# Editing a minibinder against a bacterial cupin domain-containing protein

Target sequence: MKYTLKNVRTFEICPGFTARFVHSENMTLSFVEVAGGADLPEHAHPHEQVLNMLEGQFELTLDGGKLNLSAGDVVVIPSNMPHAGRALTDCRILDVFQPAREDFKNINVN

Starting binder sequence: NKERRPMTKEDFKELKRLGQAYNDAFANKGYKSPEAKEALRKLVEKLNEVEEEDLKYVLWMFI

All structures and outcomes here are computed predictions, plausible but not verified by measurement.

## Trial 1: serine in place of Ala27

Q: Is the binder with serine in place of Ala27 predicted to be stronger or weaker than the starting design?

A: Stronger. In the binder's first helix, alanine only grazes target Asn80, whereas serine hydrogen-bonds to it, which probably explains the gain. This variant becomes the parent sequence, the best design so far and the basis for further edits.

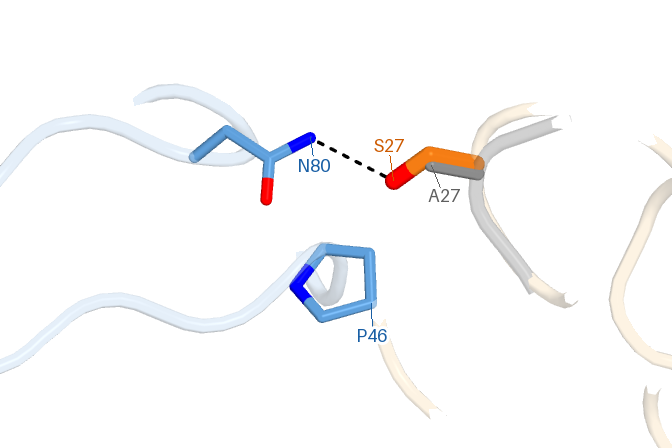
Serine (orange) in place of Ala27 (gray), with target Pro46 and Asn80 in blue. In every panel, a dashed line is a polar contact in that particular model; the discussion ignores those that don't recur across predictions.

## Trial 2: glutamate in place of Tyr31

Q: Glutamate in place of Tyr31 would impair recognition of the target. True?

A: Not true; predicted recognition stays steady. Either loop residue rests against target Pro99, and glutamate's negative charge near target Glu102 brings no evident net penalty. The parent sequence is unchanged.

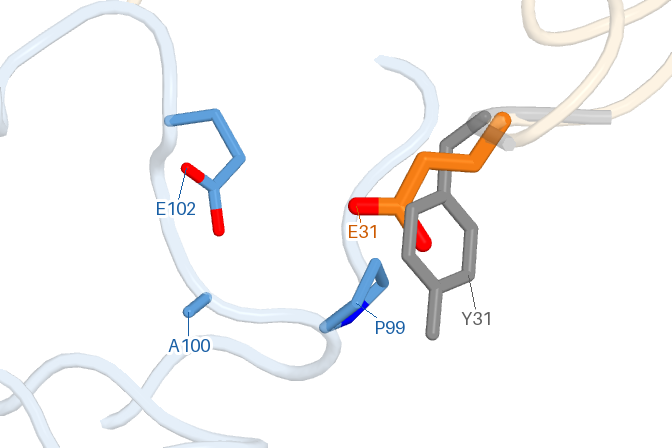
Glutamate in place of Tyr31, with target Pro99, Ala100 and Glu102.

## Trial 3: histidine in place of Leu40

Q: True or false: histidine in place of Leu40 would cost the binder some binding.

A: True, predicted binding is lost. This second-helix position still touches target Glu102 and Asp103, and histidine adds a hydrogen bond to the latter's backbone. However, binder Tyr22 loses contact with that aspartate, so the polar ring may disturb nearby packing. Leucine stays.

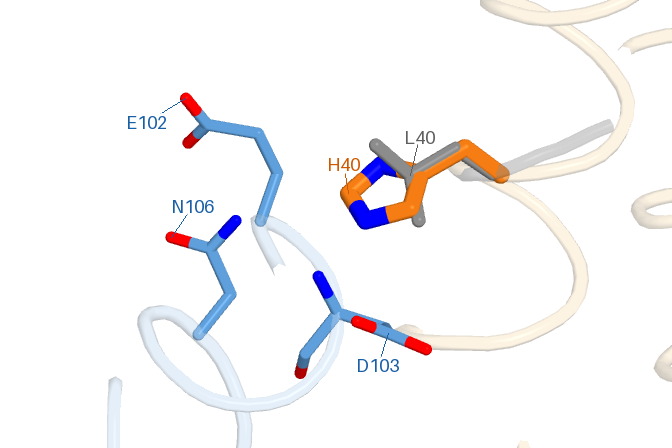
Histidine in place of binder Leu40, with target Glu102, Asp103 and Asn106.

## Trial 4: isoleucine in place of Asn23, phenylalanine in place of Trp60

Q: Do isoleucine in place of Asn23 and phenylalanine in place of Trp60 make a stronger or a weaker binder?

A: A far weaker one, as modelled. In the first helix, isoleucine keeps asparagine's contact with target Pro46. In the third, phenylalanine preserves tryptophan's packing and adds target Leu40, but the backbone-to-backbone hydrogen bond with target Ile13 disappears. That loss may matter, though either edit could be responsible. Neither is kept.

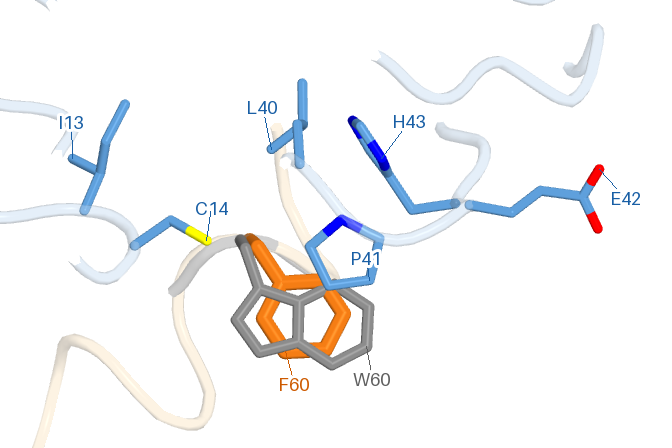
Phenylalanine in place of Trp60, with target Ile13, Cys14, Leu40, Pro41 and His43.

## Trial 5: valine in place of Phe26, lysine in place of Leu47

Q: Valine in place of Phe26 with lysine in place of Leu47 would impair recognition. True?

A: True, recognition is predicted to suffer. The first-helix phenylalanine spans target Pro46, His47 and Pro99, while the smaller valine reaches only Pro46. In the second helix, lysine trades packing against target Ile107 for a hydrogen bond to the backbone of target Asp103. Reduced nonpolar contact at either site is a plausible cause, and both edits are dropped.

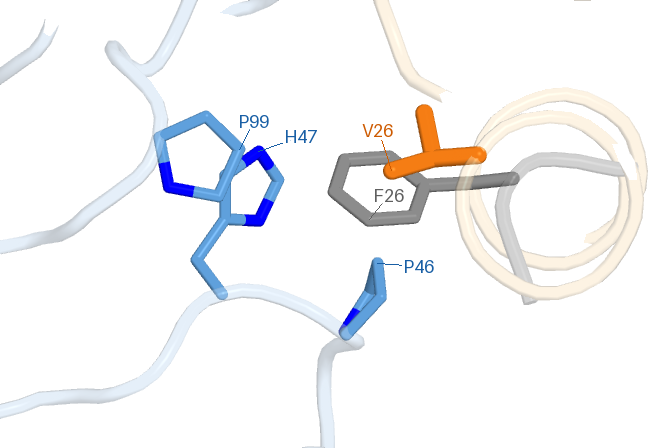
Valine in place of Phe26, with target Pro46, His47 and Pro99.

## Trial 6: histidine in place of Asn48, aspartate in place of Lys56

Q: True or false: histidine in place of Asn48 plus aspartate in place of Lys56 would reduce binding.

A: True, computed binding falls sharply. In the second helix, histidine shifts a hydrogen bond from the backbone of target Asn108 to that of Asn106. In the third, aspartate loses contact with target Cys14 and Pro15 and puts a like charge beside target Glu12, lysine's salt-bridge partner. Repulsion probably contributes, though it is not tested separately. The pair is discarded.

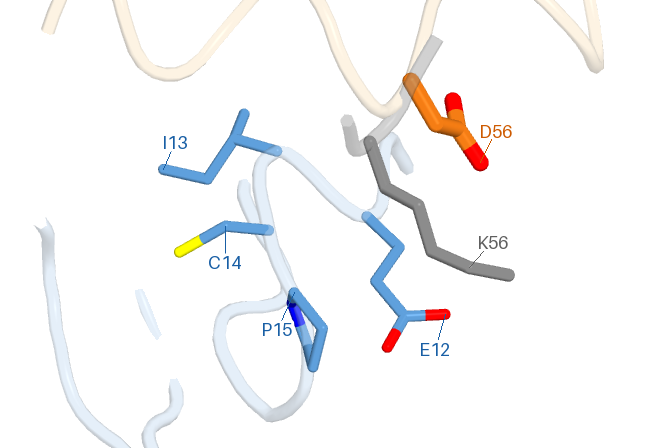
Aspartate in place of Lys56, with target Glu12, Cys14 and Pro15.

## Trial 7: asparagine in place of Phe62

Q: With asparagine in place of Phe62, is the binder stronger or weaker than the parent sequence?

A: Neither; it is expected to bind equivalently. This third-helix position gives up packing against target Phe104 and a backbone hydrogen bond to target Arg101, and merely brushes target Ala44. Binder Ile63 also loses touch with target Ile13. The contacts do not explain why this is tolerated. The edit is not adopted.

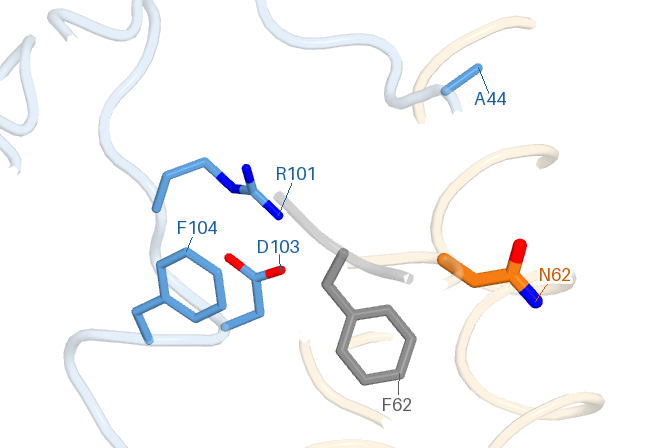
Asparagine in place of Phe62, with target Ala44, Arg101 and Phe104.

## Trial 8: methionine in place of Asn48

Q: Methionine in place of Asn48 would impair recognition. True?

A: Not true; modelled recognition holds about level. A hydrogen bond to the backbone of target Asn108 gives way to nonpolar contact with target Ile107, while binder Tyr22 parts from target Asp103. The changes may roughly cancel, and the parent sequence keeps asparagine.

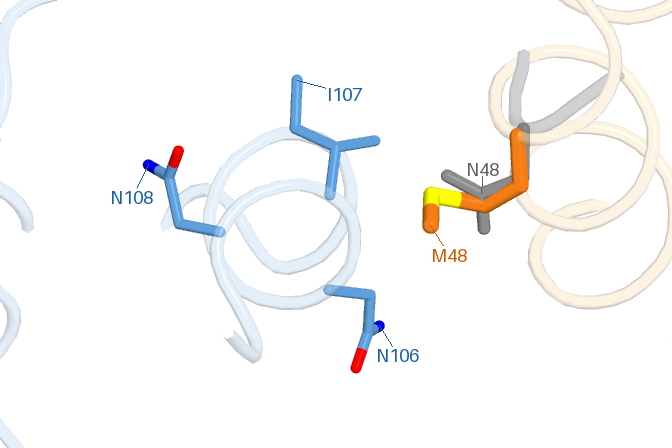
Methionine in place of Asn48, with target Ile107 and Asn108.

## Trial 9: glutamine in place of Phe62, tyrosine in place of Ile63

Q: True or false: glutamine in place of Phe62 plus tyrosine in place of Ile63 would cost some binding.

A: False; predicted binding improves greatly. At the binder's C-terminus, tyrosine retains isoleucine's contacts with target Ile13 and Phe104 and reaches further, to Phe21, Ser30, Asp95 and Phe97. Its ring suits the aromatic surroundings, and its hydroxyl hydrogen-bonds to target Ser30 and Asp95.

Glutamine preserves the contacts with target Arg101 and Phe104 and adds a hydrogen bond to target Asp103. Both edits may contribute, and both enter the parent sequence.

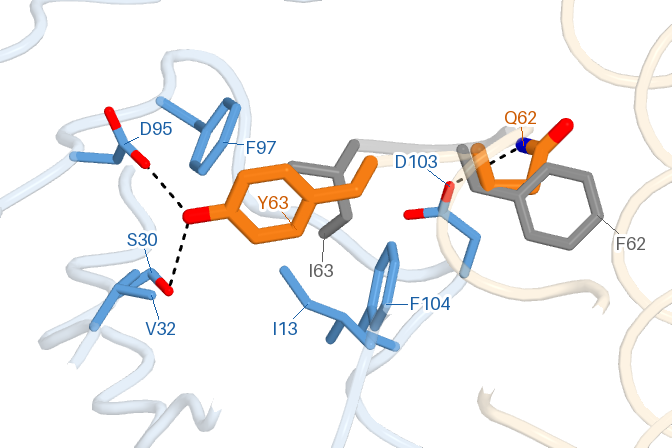
Tyrosine in place of Ile63 and glutamine in place of Phe62, with target Ser30, Asp95, Phe97, Asp103 and Phe104.

## Trial 10: leucine in place of Asn23, tyrosine in place of Trp60

Q: Do leucine in place of Asn23 and tyrosine in place of Trp60 strengthen or weaken the binder?

A: They are predicted to weaken it greatly. Leucine lies against target His45 and Pro46 but lacks asparagine's hydrogen bond to the backbone of target Ala44. Tyrosine keeps the backbone bond to target Ile13 while exchanging target His43 for Pro15. Other contacts shift too, so the cause is unclear, but preserving that backbone bond is evidently not enough. Neither edit is retained.

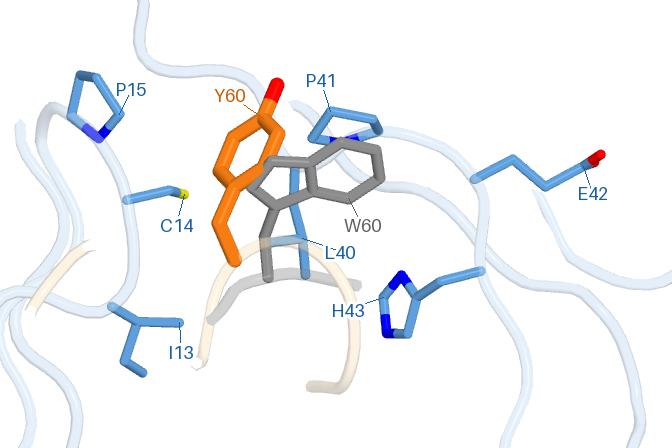
Tyrosine in place of Trp60, with target Ile13, Cys14, Pro15, Pro41 and His43.

## Trial 11: glutamate in place of Tyr31, lysine in place of Val44

Q: Glutamate in place of Tyr31 with lysine in place of Val44 would impair recognition. True?

A: Not true; recognition is expected to improve. In the second helix, valine touches target Asn106, whereas the longer lysine lies against target Asp103 and hydrogen-bonds to the target backbone at Glu102 and Lys105. Glutamate again sits by target Pro99 and Glu102. Since it makes little difference alone in trial 2, lysine is the likelier source of the gain, although the background differs. Both are carried forward.

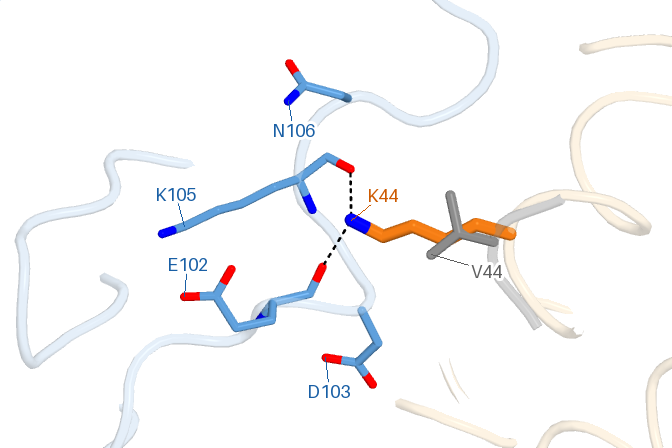
Lysine in place of Val44, with target Glu102, Asp103, Lys105 and Asn106.

## Trial 12: lysine in place of Glu31, leucine in place of Tyr63

Q: True or false: lysine in place of Glu31 plus leucine in place of Tyr63 would sacrifice binding.

A: True, and the computed loss is large. Lysine forms a salt bridge with target Glu102, which looks favorable. Leucine, however, gives up target Phe21 and Phe97 and the hydrogen bonds to Ser30 and Asp95. Underfilling that pocket probably outweighs the new charge pair. The parent sequence stands.

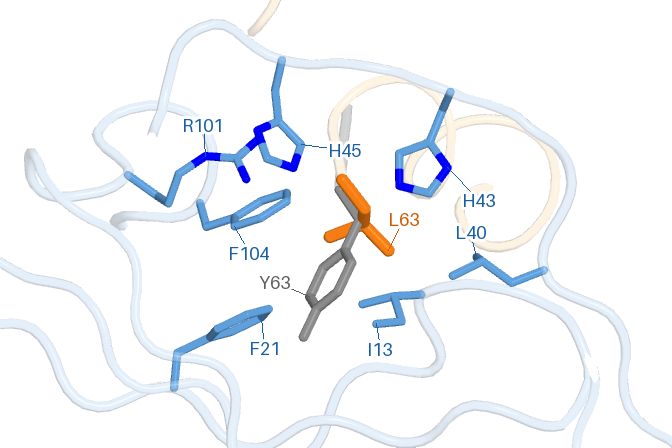
Leucine in place of Tyr63, with target Ile13, Phe21, His43, His45 and Phe104.

## Trial 13: phenylalanine in place of Tyr63

Q: Which better describes the variant with phenylalanine in place of Tyr63: a stronger binder or a weaker one?

A: A weaker one, by prediction. The ring keeps most of its packing, but without the hydroxyl it cannot hydrogen-bond to target Ser30 or Asp95. This single edit suggests that the polar tip matters beyond aromatic bulk. Tyrosine remains.

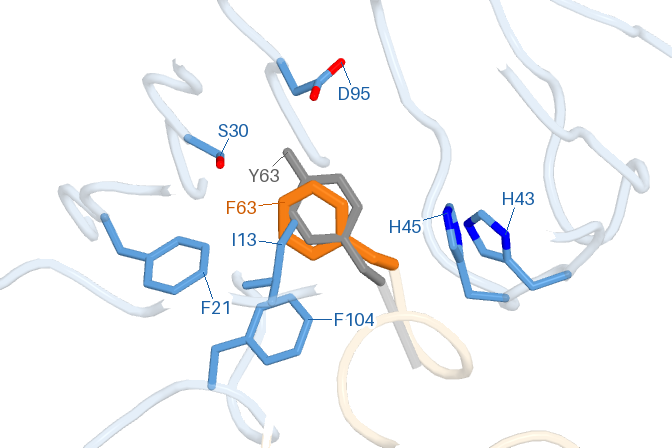
Phenylalanine in place of Tyr63, with target Phe21, Ser30 and Asp95.

## Trial 14: arginine in place of Leu59

Q: Arginine in place of Leu59 would impair recognition. True?

A: True, modelled recognition is severely impaired. The third-helix leucine nestles against target Ile13 and Phe104. Arginine touches target Phe11 and Ile13 but loses Phe104, and its charge is probably ill suited to this hydrophobic patch. The edit is dropped.

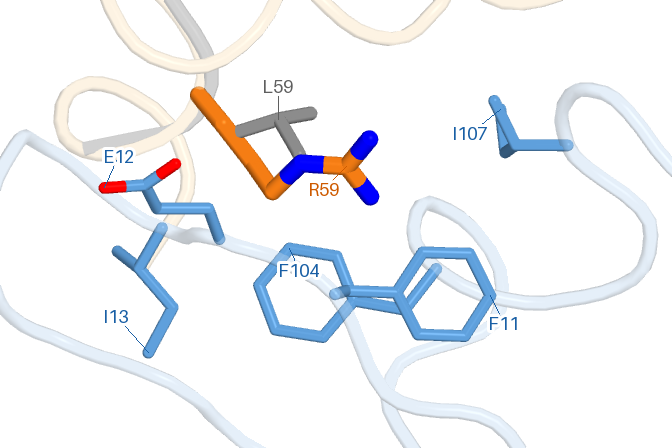
Arginine in place of Leu59, with target Phe11, Ile13 and Phe104.

## Trial 15: isoleucine in place of Arg4, valine in place of Leu55

Q: True or false: isoleucine in place of Arg4 plus valine in place of Leu55 would cost binding.

A: True, predicted binding drops steeply. From the binder's N-terminal loop, arginine hydrogen-bonds to target Asn110 and the backbone of Asn108, while isoleucine makes no lasting contact. In the third helix, leucine and valine both only skim the target. Losing arginine is the more visible explanation, though valine also tends to destabilize helices. Neither edit is kept.

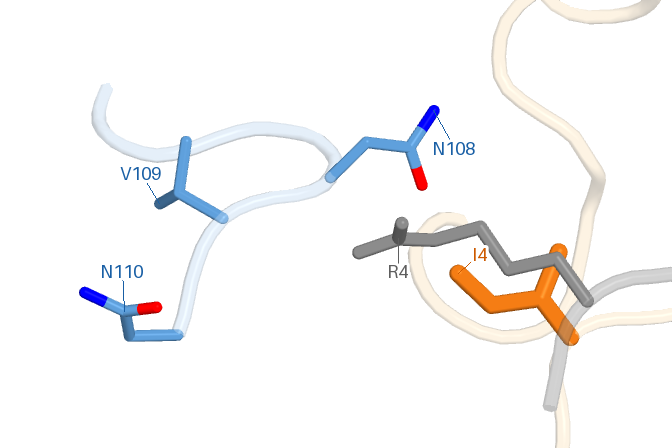
Isoleucine in place of Arg4, with target Asn108, Val109 and Asn110.

## Trial 16: leucine in place of Glu52, methionine in place of Leu59

Q: With leucine in place of Glu52 and methionine in place of Leu59, is the binder stronger or weaker?

A: Neither; computed binding is about the same. In the third helix, the new leucine trades a salt bridge with target Arg9 for contact with target Asn108. Methionine exchanges target Ile13 for Phe11 but, unlike arginine, stays nonpolar and holds target Phe104, which may be why it is tolerated. The parent sequence is unchanged.

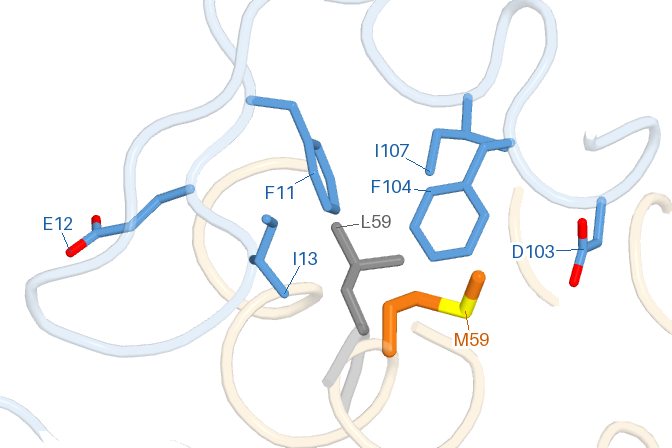
Methionine in place of Leu59, with target Phe11, Ile13 and Phe104.

## What the predictions favor

The best design comes from trial 11, carries Ser27, Glu31, Lys44, Gln62 and Tyr63, and is predicted to bind far better than the start.

Its sequence: NKERRPMTKEDFKELKRLGQAYNDAFSNKGEKSPEAKEALRKLKEKLNEVEEEDLKYVLWMQY

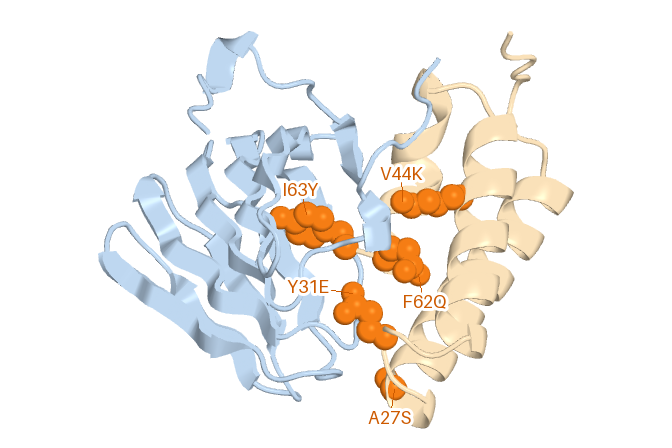
The final complex, with the target pale blue, the binder pale orange and side chains that differ from the start as orange spheres.

The predictions favor a binder anchored by its C-terminal end. Position 63 does best with tyrosine, its ring among the target's aromatic residues and its hydroxyl reaching target Ser30 and Asp95. Position 59 suits a nonpolar side chain against target Phe104, while position 62 accepts polar amides.

Elsewhere on the binder, they favor serine at 27 for target Asn80, leucine over histidine at 40, and probably lysine at 44 to reach the target's backbone. Positions 31 and 48 tolerate some change. Binder Arg4, Asn23, Phe26, Leu47, Leu55, Lys56 and Trp60 seem worth preserving, though that evidence comes only from paired edits.

The predictions argue against smaller or hydroxyl-free side chains at binder position 63, a positive charge at 59 and, more tentatively, an acid at 56 facing target Glu12.